Researcher: The target is an ACB domain-containing protein from Orbilia. The site is a mostly helical surface with an adjoining loop, and the binder is an antibody Fv.

Target sequence: MPPTKPTPFTLATITAIKHLTPKIESNPDPLQSIRDSTSLYGLYMQATIGDYRRPFPTNPDIYERTAWLKWMSHKGMSQAEAQKQYVEMVSRLMAEYGVED

Starting design: VH: QITLKESGPTLVKPTQTLTLTCTFSGFALDESGVGISWIRQPPGKALEWLASIELYGVKYNNPSLKSRLTVTKDTSKNQVVLTMTNMDPVDTATYYCARAAIDSSNVYYFDVWGQGTLVTVSS VL: DIQMTQSPSSLSTSVGDRVTITCRASQGIEDDLAWYQQKPGKAPKLLIYAASTLQSGVASRFSGSGSGTDFTFTISSLQPEDVATYFCQQNYNFRFTFGQGTKLEIK

Modelled complex:
């Protein structure tokens, strides 16, 4: 008997990739698109991998720099707390972008 | 079974733009900790990493080539597309796409590779 | 960027011999190093990651060691099917670079 249901984090991840990310990528404001994409990325990496421990990449473009700064900003946050914040961020961005479940 | 396959032109002229598509199966970009990377190998020479794209469209580019590269994804089609502008004969190489994975120690590795496609840049 | 230097550039030895290939990073990369095997006309195959972790399905005669700047790849007893070029690759800083390769042949 597999009574296990997907966690809220797993559901939010599936939803974000399938329905939210395309809306973020098509945002006509490129700075907002970068901020929203990299914010999701930072929490996702903290939630799945944990603390960023690599050196800052040489010669990063603005997208790379923003993505890694977002991840690094969560250093010390537990993976459980990052999962919670990720779920909350997905919900907020779905409302902002008008995404339906 | 996880597979990746590169498709696109095998011959381009100098100054033209190369567009290659990586089609993959047996996994999706919506899985934790995976991405697609493009790596090339000039005949008889070392492998050179070009670019990577991850789950949320976060991209990493080889700084020496970044002005020439664009990587995009379509997760519903299990495809990643590489575009490289202003091709030159020195860009003649076999182009691979590979699955990039990251473990809990932040170690990235390319665990599954496509067969590769030879792209010749010649007048 | 982080340069990876392999030695030797080529090696010819006998079936059953122990093979050692080294890789040196231009700066410390902790254990963020992988080893690949590439046969002529084929794509690379991942053998070892995190300096010493053997990839699933890879023969136990392959091993890796090292940390920091100096890394070693070993084949404990060379088999005929191990004729290939071997590459190290660092993954420390999202600017992935490969060694020049070591071509391994059988006498």

How do the two meet?

Modeller: Every structure and outcome here is computed, and none comes from a binding measurement. Numbering is sequential along each chain, and binder residues are marked heavy or light. Heavy CDR-H2 lies against target Ile17, Tyr41, Tyr44 and their neighbors, while light CDR-L3 meets the target loop around Pro57.

Researcher: What does heavy V58N in CDR-H2 do?

Modeller: The calculation disfavors it. The valine rests against target Tyr41, Tyr63 and Ala67, surroundings that probably suit a nonpolar side chain better than an amide. The candidate cannot be placed reliably, so its contacts are unknown. The starting design remains the baseline.

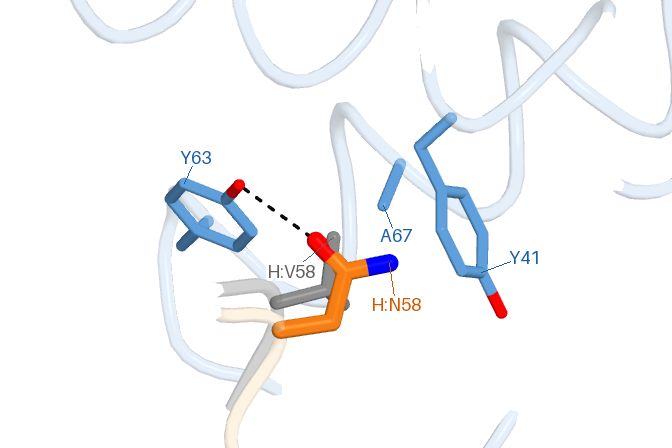
Heavy V58N near target Tyr41, Tyr63 and Ala67, with the old side chain gray, the new one orange and target residues blue. Dashes in these pictures mark polar contacts in a single prediction; some don't hold up in repeat predictions, and the text doesn't count them.

Researcher: And heavy D30S/L55P, across CDR-H1 and CDR-H2?

Modeller: That pair is strongly favored and becomes the baseline. Both positions still touch target Ile17. Heavy Ser30 adds a backbone hydrogen bond to target Tyr44, while heavy Pro55 gives up the leucine's contact with that ring. Heavy Glu54 loses its hydrogen bond to target Tyr41. Removing a charge beside an isoleucine may help, as may stiffening the loop with proline, but this candidate cannot separate the two.

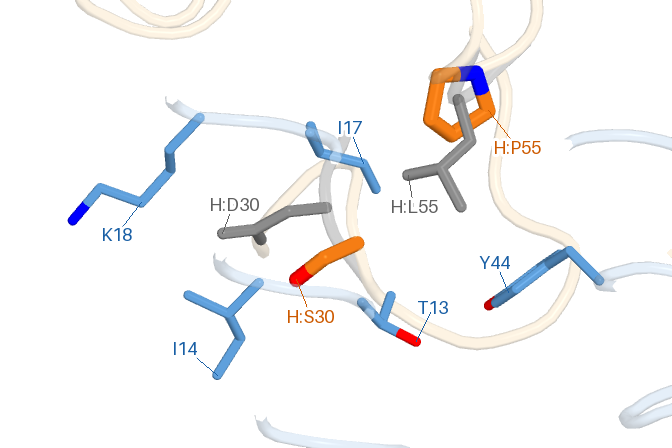
Heavy D30S/L55P with target Ile17, Lys18 and Tyr44.

Researcher: How does heavy Y56F/Y60F in CDR-H2 fare?

Modeller: It is disfavored. Removing the hydroxyls costs hydrogen bonds from heavy Tyr56 to target Tyr86 and from heavy Tyr60 to target Tyr41. Heavy Phe60 and light Phe94 gain contact with target Trp68, which apparently does not compensate.

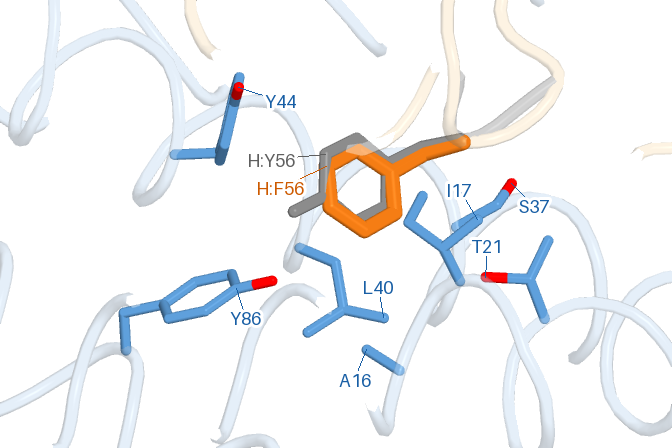
Heavy Y56F with target Ile17, Leu40, Tyr44 and Tyr86.

Researcher: What about heavy Y56F alone?

Modeller: The calculation disfavors this too. The ring stays among target Ile17, Thr21, Leu40, Tyr44 and Tyr86, but loses the hydrogen bond to Tyr86 and the contact with Tyr41. This largely nonpolar pocket seems to want a hydroxyl as well as a ring.

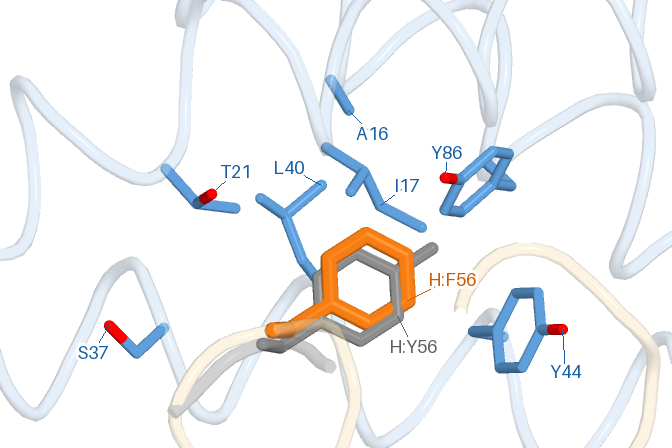
Heavy Y56F with target Thr21, Leu40, Tyr44 and Tyr86.

Researcher: What happens with heavy K59N/Y60K in the same loop?

Modeller: It is strongly disfavored. Heavy position 59 only grazes the target before and after. Heavy Tyr60 bonds to target Tyr41 and lies against Glu64, whereas lysine hardly engages either, despite a charge that could pair with the glutamate. The backbone bond from heavy Asn61 to target Glu64 also goes. Losing the tyrosine plausibly contributes, though neither mutation is isolated.

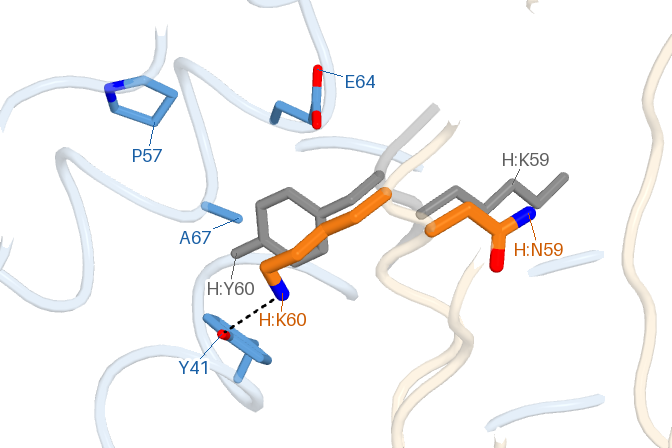
Heavy K59N/Y60K with target Tyr41, Pro57, Glu64 and Ala67.

Researcher: And heavy S32N/light N93D, in CDR-H1 and CDR-L3?

Modeller: This candidate is disfavored by a wide margin. Heavy Asn32 keeps the serine's contact with target Thr48 but loses its backbone hydrogen bond to Tyr44. Light Asp93 puts a charge at the interface edge, just brushing target Pro57, with no evident partner. Either change could be responsible.

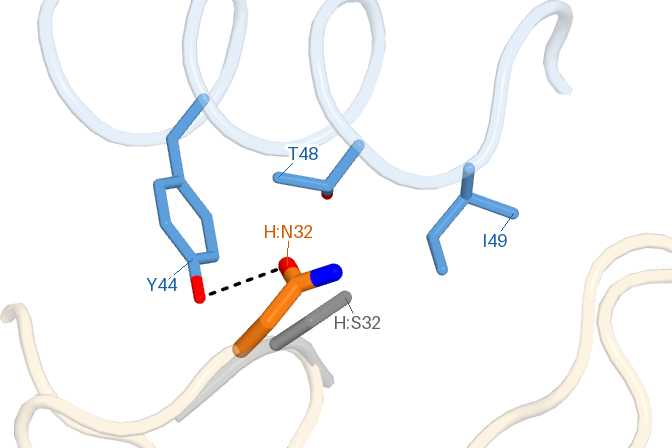
Heavy S32N with target Tyr44, Thr48 and Ile49.

Researcher: How does heavy Y60F do by itself?

Modeller: It is disfavored by the calculation. The ring trades its hydrogen bond to target Tyr41 and its contact with Glu64 for contact with Trp68. Heavy Tyr56 also loses touch with target Leu40 and Tyr41, so the missing hydroxyl may help seat the rest of the loop.

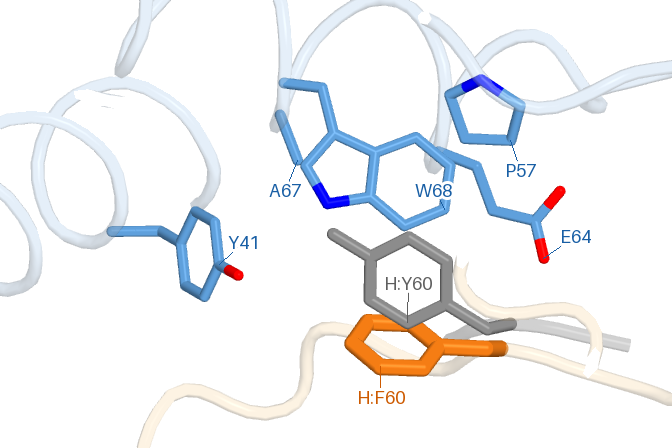
Heavy Y60F with target Tyr41, Glu64 and Trp68.

Researcher: What does light R95Y in CDR-L3 give?

Modeller: A strongly disfavored candidate. The arginine forms a salt bridge with target Glu64 and a hydrogen bond to the backbone of Thr58. No dependable arrangement emerges for the mutant, but a neutral tyrosine cannot replace that charge pairing, which is a likely cost.

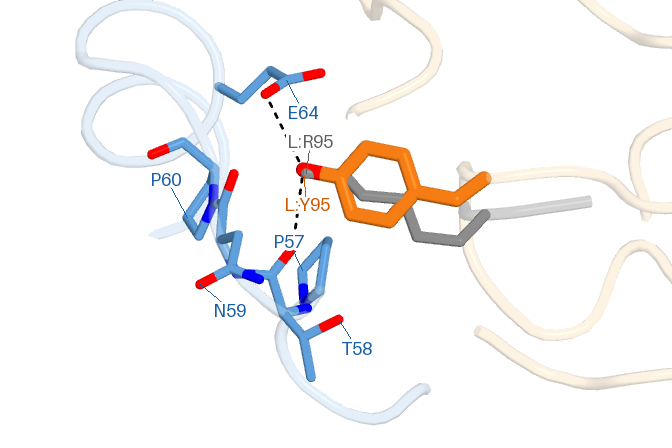
Light R95Y with target Pro57, Thr58 and Glu64.

Researcher: And heavy V107W in CDR-H3?

Modeller: The calculation disfavors it. Valine scarcely reaches target Arg54, while tryptophan lies against it. An aromatic ring beside arginine is often a good pairing, so the contacts do not explain this result.

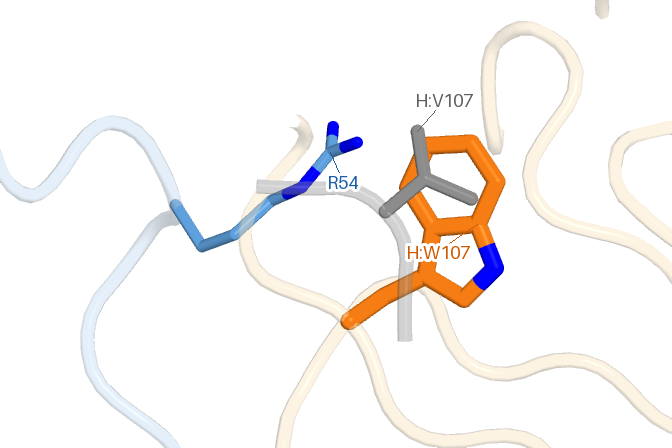
Heavy V107W with target Arg54.

Researcher: What about heavy K59Y/light R95Y?

Modeller: Together they are strongly disfavored. Heavy position 59 stays at the fringe of target Tyr63 and Glu64. Light Tyr95 touches target Pro57 and hydrogen bonds to Glu64, but the salt bridge and the bond to Thr58 are gone. Heavy Tyr56 also loses target Tyr41, and heavy Val58 loses target Ala67. Given light R95Y alone, a neutral hydrogen bond looks a poor substitute for the arginine's interactions.

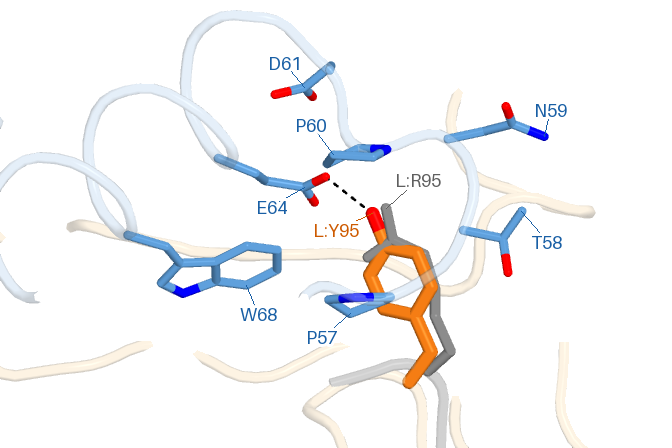
Light R95Y with target Pro57, Thr58, Glu64 and Trp68.

Researcher: How does heavy S30R/light R95N compare?

Modeller: It is strongly disfavored as well. It replaces both the small serine beside target Ile17 and the arginine paired with target Glu64. The modelled complex is too uncertain to describe, so crowding at one position and lost charge at the other are only possibilities.

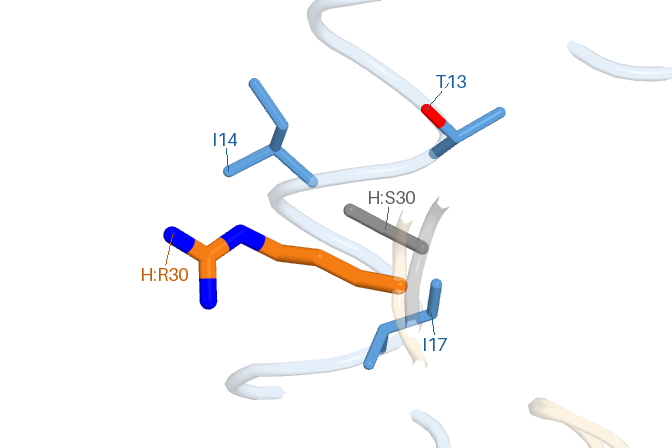
Heavy S30R with target Thr13, Ile14 and Ile17.

Researcher: What does heavy G33A in CDR-H1 do?

Modeller: The calculation is about indifferent, so the baseline keeps glycine. The added methyl turns a glancing approach to target Tyr44 into fuller contact. There seems to be room for it, but no clear reward.

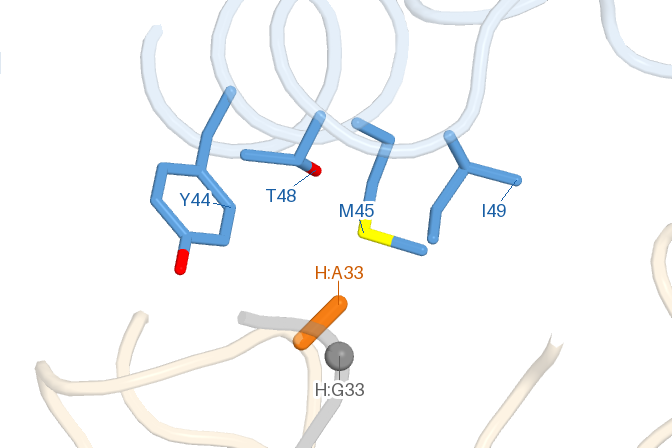
Heavy G33A with target Tyr44, Met45, Thr48 and Ile49.

Researcher: And next door, heavy S32G?

Modeller: It is favored, and joins heavy D30S/L55P in the baseline. The serine's backbone bond to target Tyr44 and contact with Thr48 disappear, leaving glycine only skimming target Thr13, Ile17 and Tyr44. Elsewhere, heavy Ser30 gains target Lys18 and light Arg95 gains target Pro57, while heavy Asn106 loses a backbone bond to target Arg54 and light Phe94 leaves target Tyr52. Glycine's small size and backbone freedom may let CDR-H1 settle differently, though the contacts alone do not explain the gain.

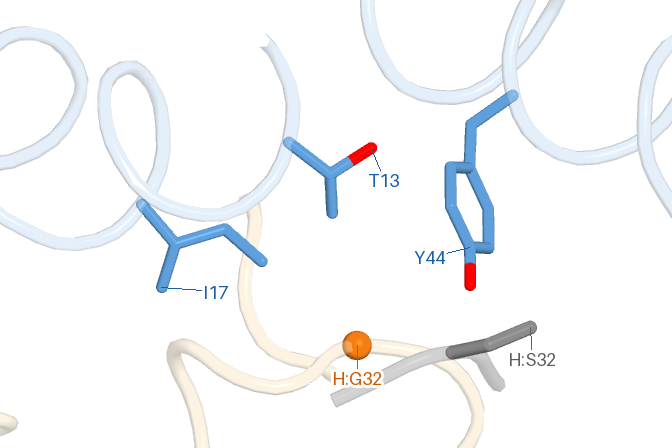
Heavy S32G with target Thr13, Ile17 and Tyr44, the old binder laid onto the new pose.

Researcher: What comes of heavy P55V?

Modeller: The calculation strongly disfavors it. Both residues touch target Ile17, but neighboring contacts shift. The backbone bond to target Tyr44 passes from heavy Gly33 to heavy Gly32, heavy Ser30 loses target Lys18, and heavy Lys66 loses its bond to the backbone of target Asn59. Some contacts form elsewhere, yet proline's constraint on loop shape may matter more.

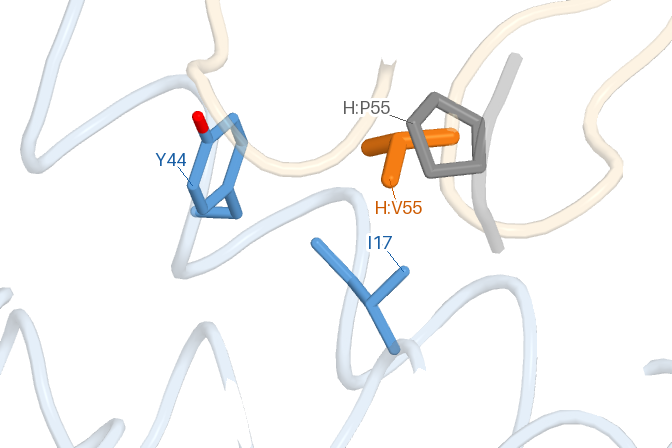
Heavy P55V with target Ile17 and Tyr44.

Researcher: And heavy P55S/G57I?

Modeller: That pair is strongly disfavored. Heavy Ile57 keeps the glycine's backbone bond to target Tyr63 and adds contacts with Ser37, Leu40, Tyr41 and Tyr44. However, heavy Ser55 touches target Tyr44 in place of Ile17, and heavy Ser30 loses target Ile17 and Lys18. Added bulk, the missing proline or both may draw the loops away from that helix.

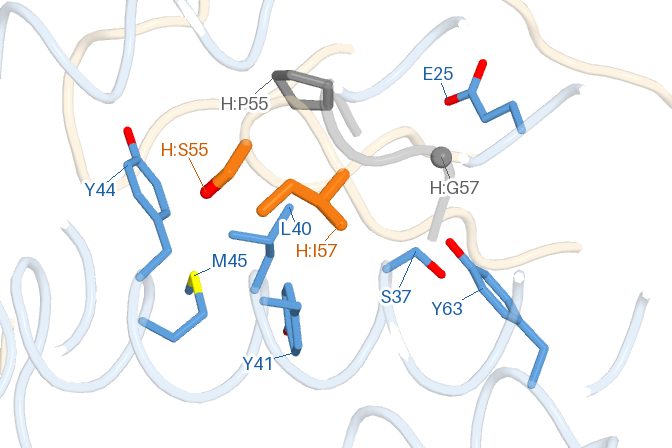
Heavy P55S/G57I with target Ser37, Leu40, Tyr41, Tyr44 and Tyr63.

Researcher: How about heavy G57N?

Modeller: It too is disfavored by a large margin. Asparagine hydrogen bonds to target Glu25, but the backbone bond to target Tyr63 is lost, along with heavy Val58's contact with that ring. Glycine may permit a close fit or a backbone turn that larger residues disturb.

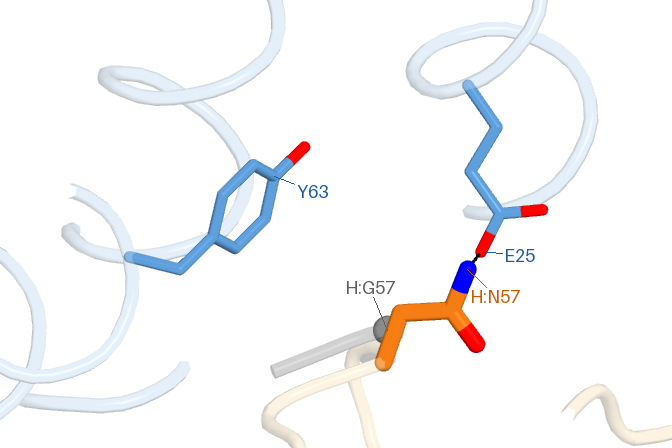
Heavy G57N with target Glu25 and Tyr63.

Researcher: What does the calculation make of heavy Y56N/V58W?

Modeller: It strongly disfavors the pair. In the baseline, heavy Tyr56 fills the pocket reaching target Tyr86, and heavy Val58 fits against target Tyr41, Tyr63 and Ala67. The mutations could underfill one space and overfill the other, but the candidate has no trustworthy placement to confirm either.

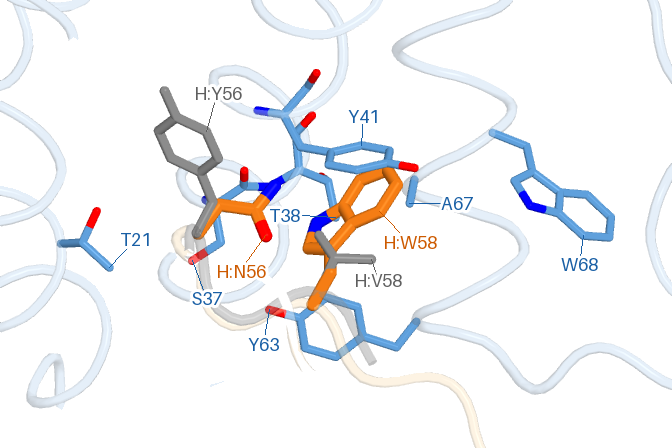
Heavy Y56N/V58W with target Thr21, Tyr41, Tyr63 and Ala67, the variant laid onto the earlier design's pose.

Researcher: And heavy S30W?

Modeller: It is strongly disfavored. Tryptophan keeps target Ile17 and Lys18, reaches Thr13 and Ile14, and gains a backbone bond to Tyr44. Yet heavy Gly33 loses its bond to target Tyr44, heavy Lys66 its bond to target Asn59, and light Arg95 its contact with target Pro57. The large ring may improve local packing at the expense of the overall fit.

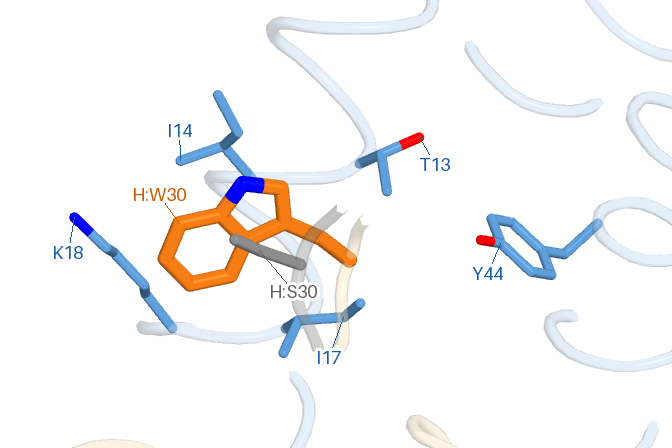
Heavy S30W with target Thr13, Ile14, Ile17, Lys18 and Tyr44, the old binder laid onto the new pose.

Researcher: Which design comes out best overall?

Modeller: The one carrying heavy D30S/S32G/L55P, with the light chain unchanged. The calculation strongly favors it over the start and predicts its interface with confidence.

Final design: VH: QITLKESGPTLVKPTQTLTLTCTFSGFALSEGGVGISWIRQPPGKALEWLASIEPYGVKYNNPSLKSRLTVTKDTSKNQVVLTMTNMDPVDTATYYCARAAIDSSNVYYFDVWGQGTLVTVSS VL: DIQMTQSPSSLSTSVGDRVTITCRASQGIEDDLAWYQQKPGKAPKLLIYAASTLQSGVASRFSGSGSGTDFTFTISSLQPEDVATYFCQQNYNFRFTFGQGTKLEIK

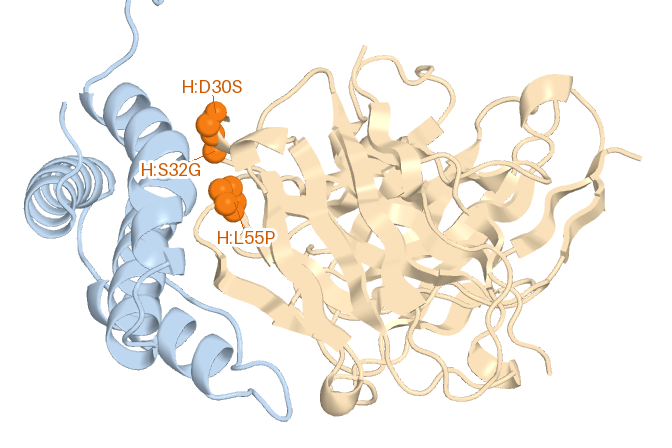
The whole final complex, target pale blue and binder pale orange, with the side chains that differ from the start as orange spheres.

Researcher: What does this target want from a binder?

Modeller: The predictions favor an interface centered on heavy CDR-H2. They prefer tyrosine at heavy 56 and 60, with hydroxyls bonding to target Tyr86 and Tyr41, and a compact nonpolar valine at heavy 58. Proline at heavy 55 and glycine at heavy 57 are preferred too, probably for loop shape. In CDR-H1 they favor small residues near target Ile17 and Tyr44: serine at heavy 30, glycine at heavy 32, and glycine or alanine at heavy 33. At light 95 they favor arginine, which engages both target Glu64 and the backbone of Thr58.

They argue against removing those hydroxyls or that charge, and against adding bulk at heavy 30, 57 or 107. Larger side chains there can touch more of the target and still leave the design disfavored.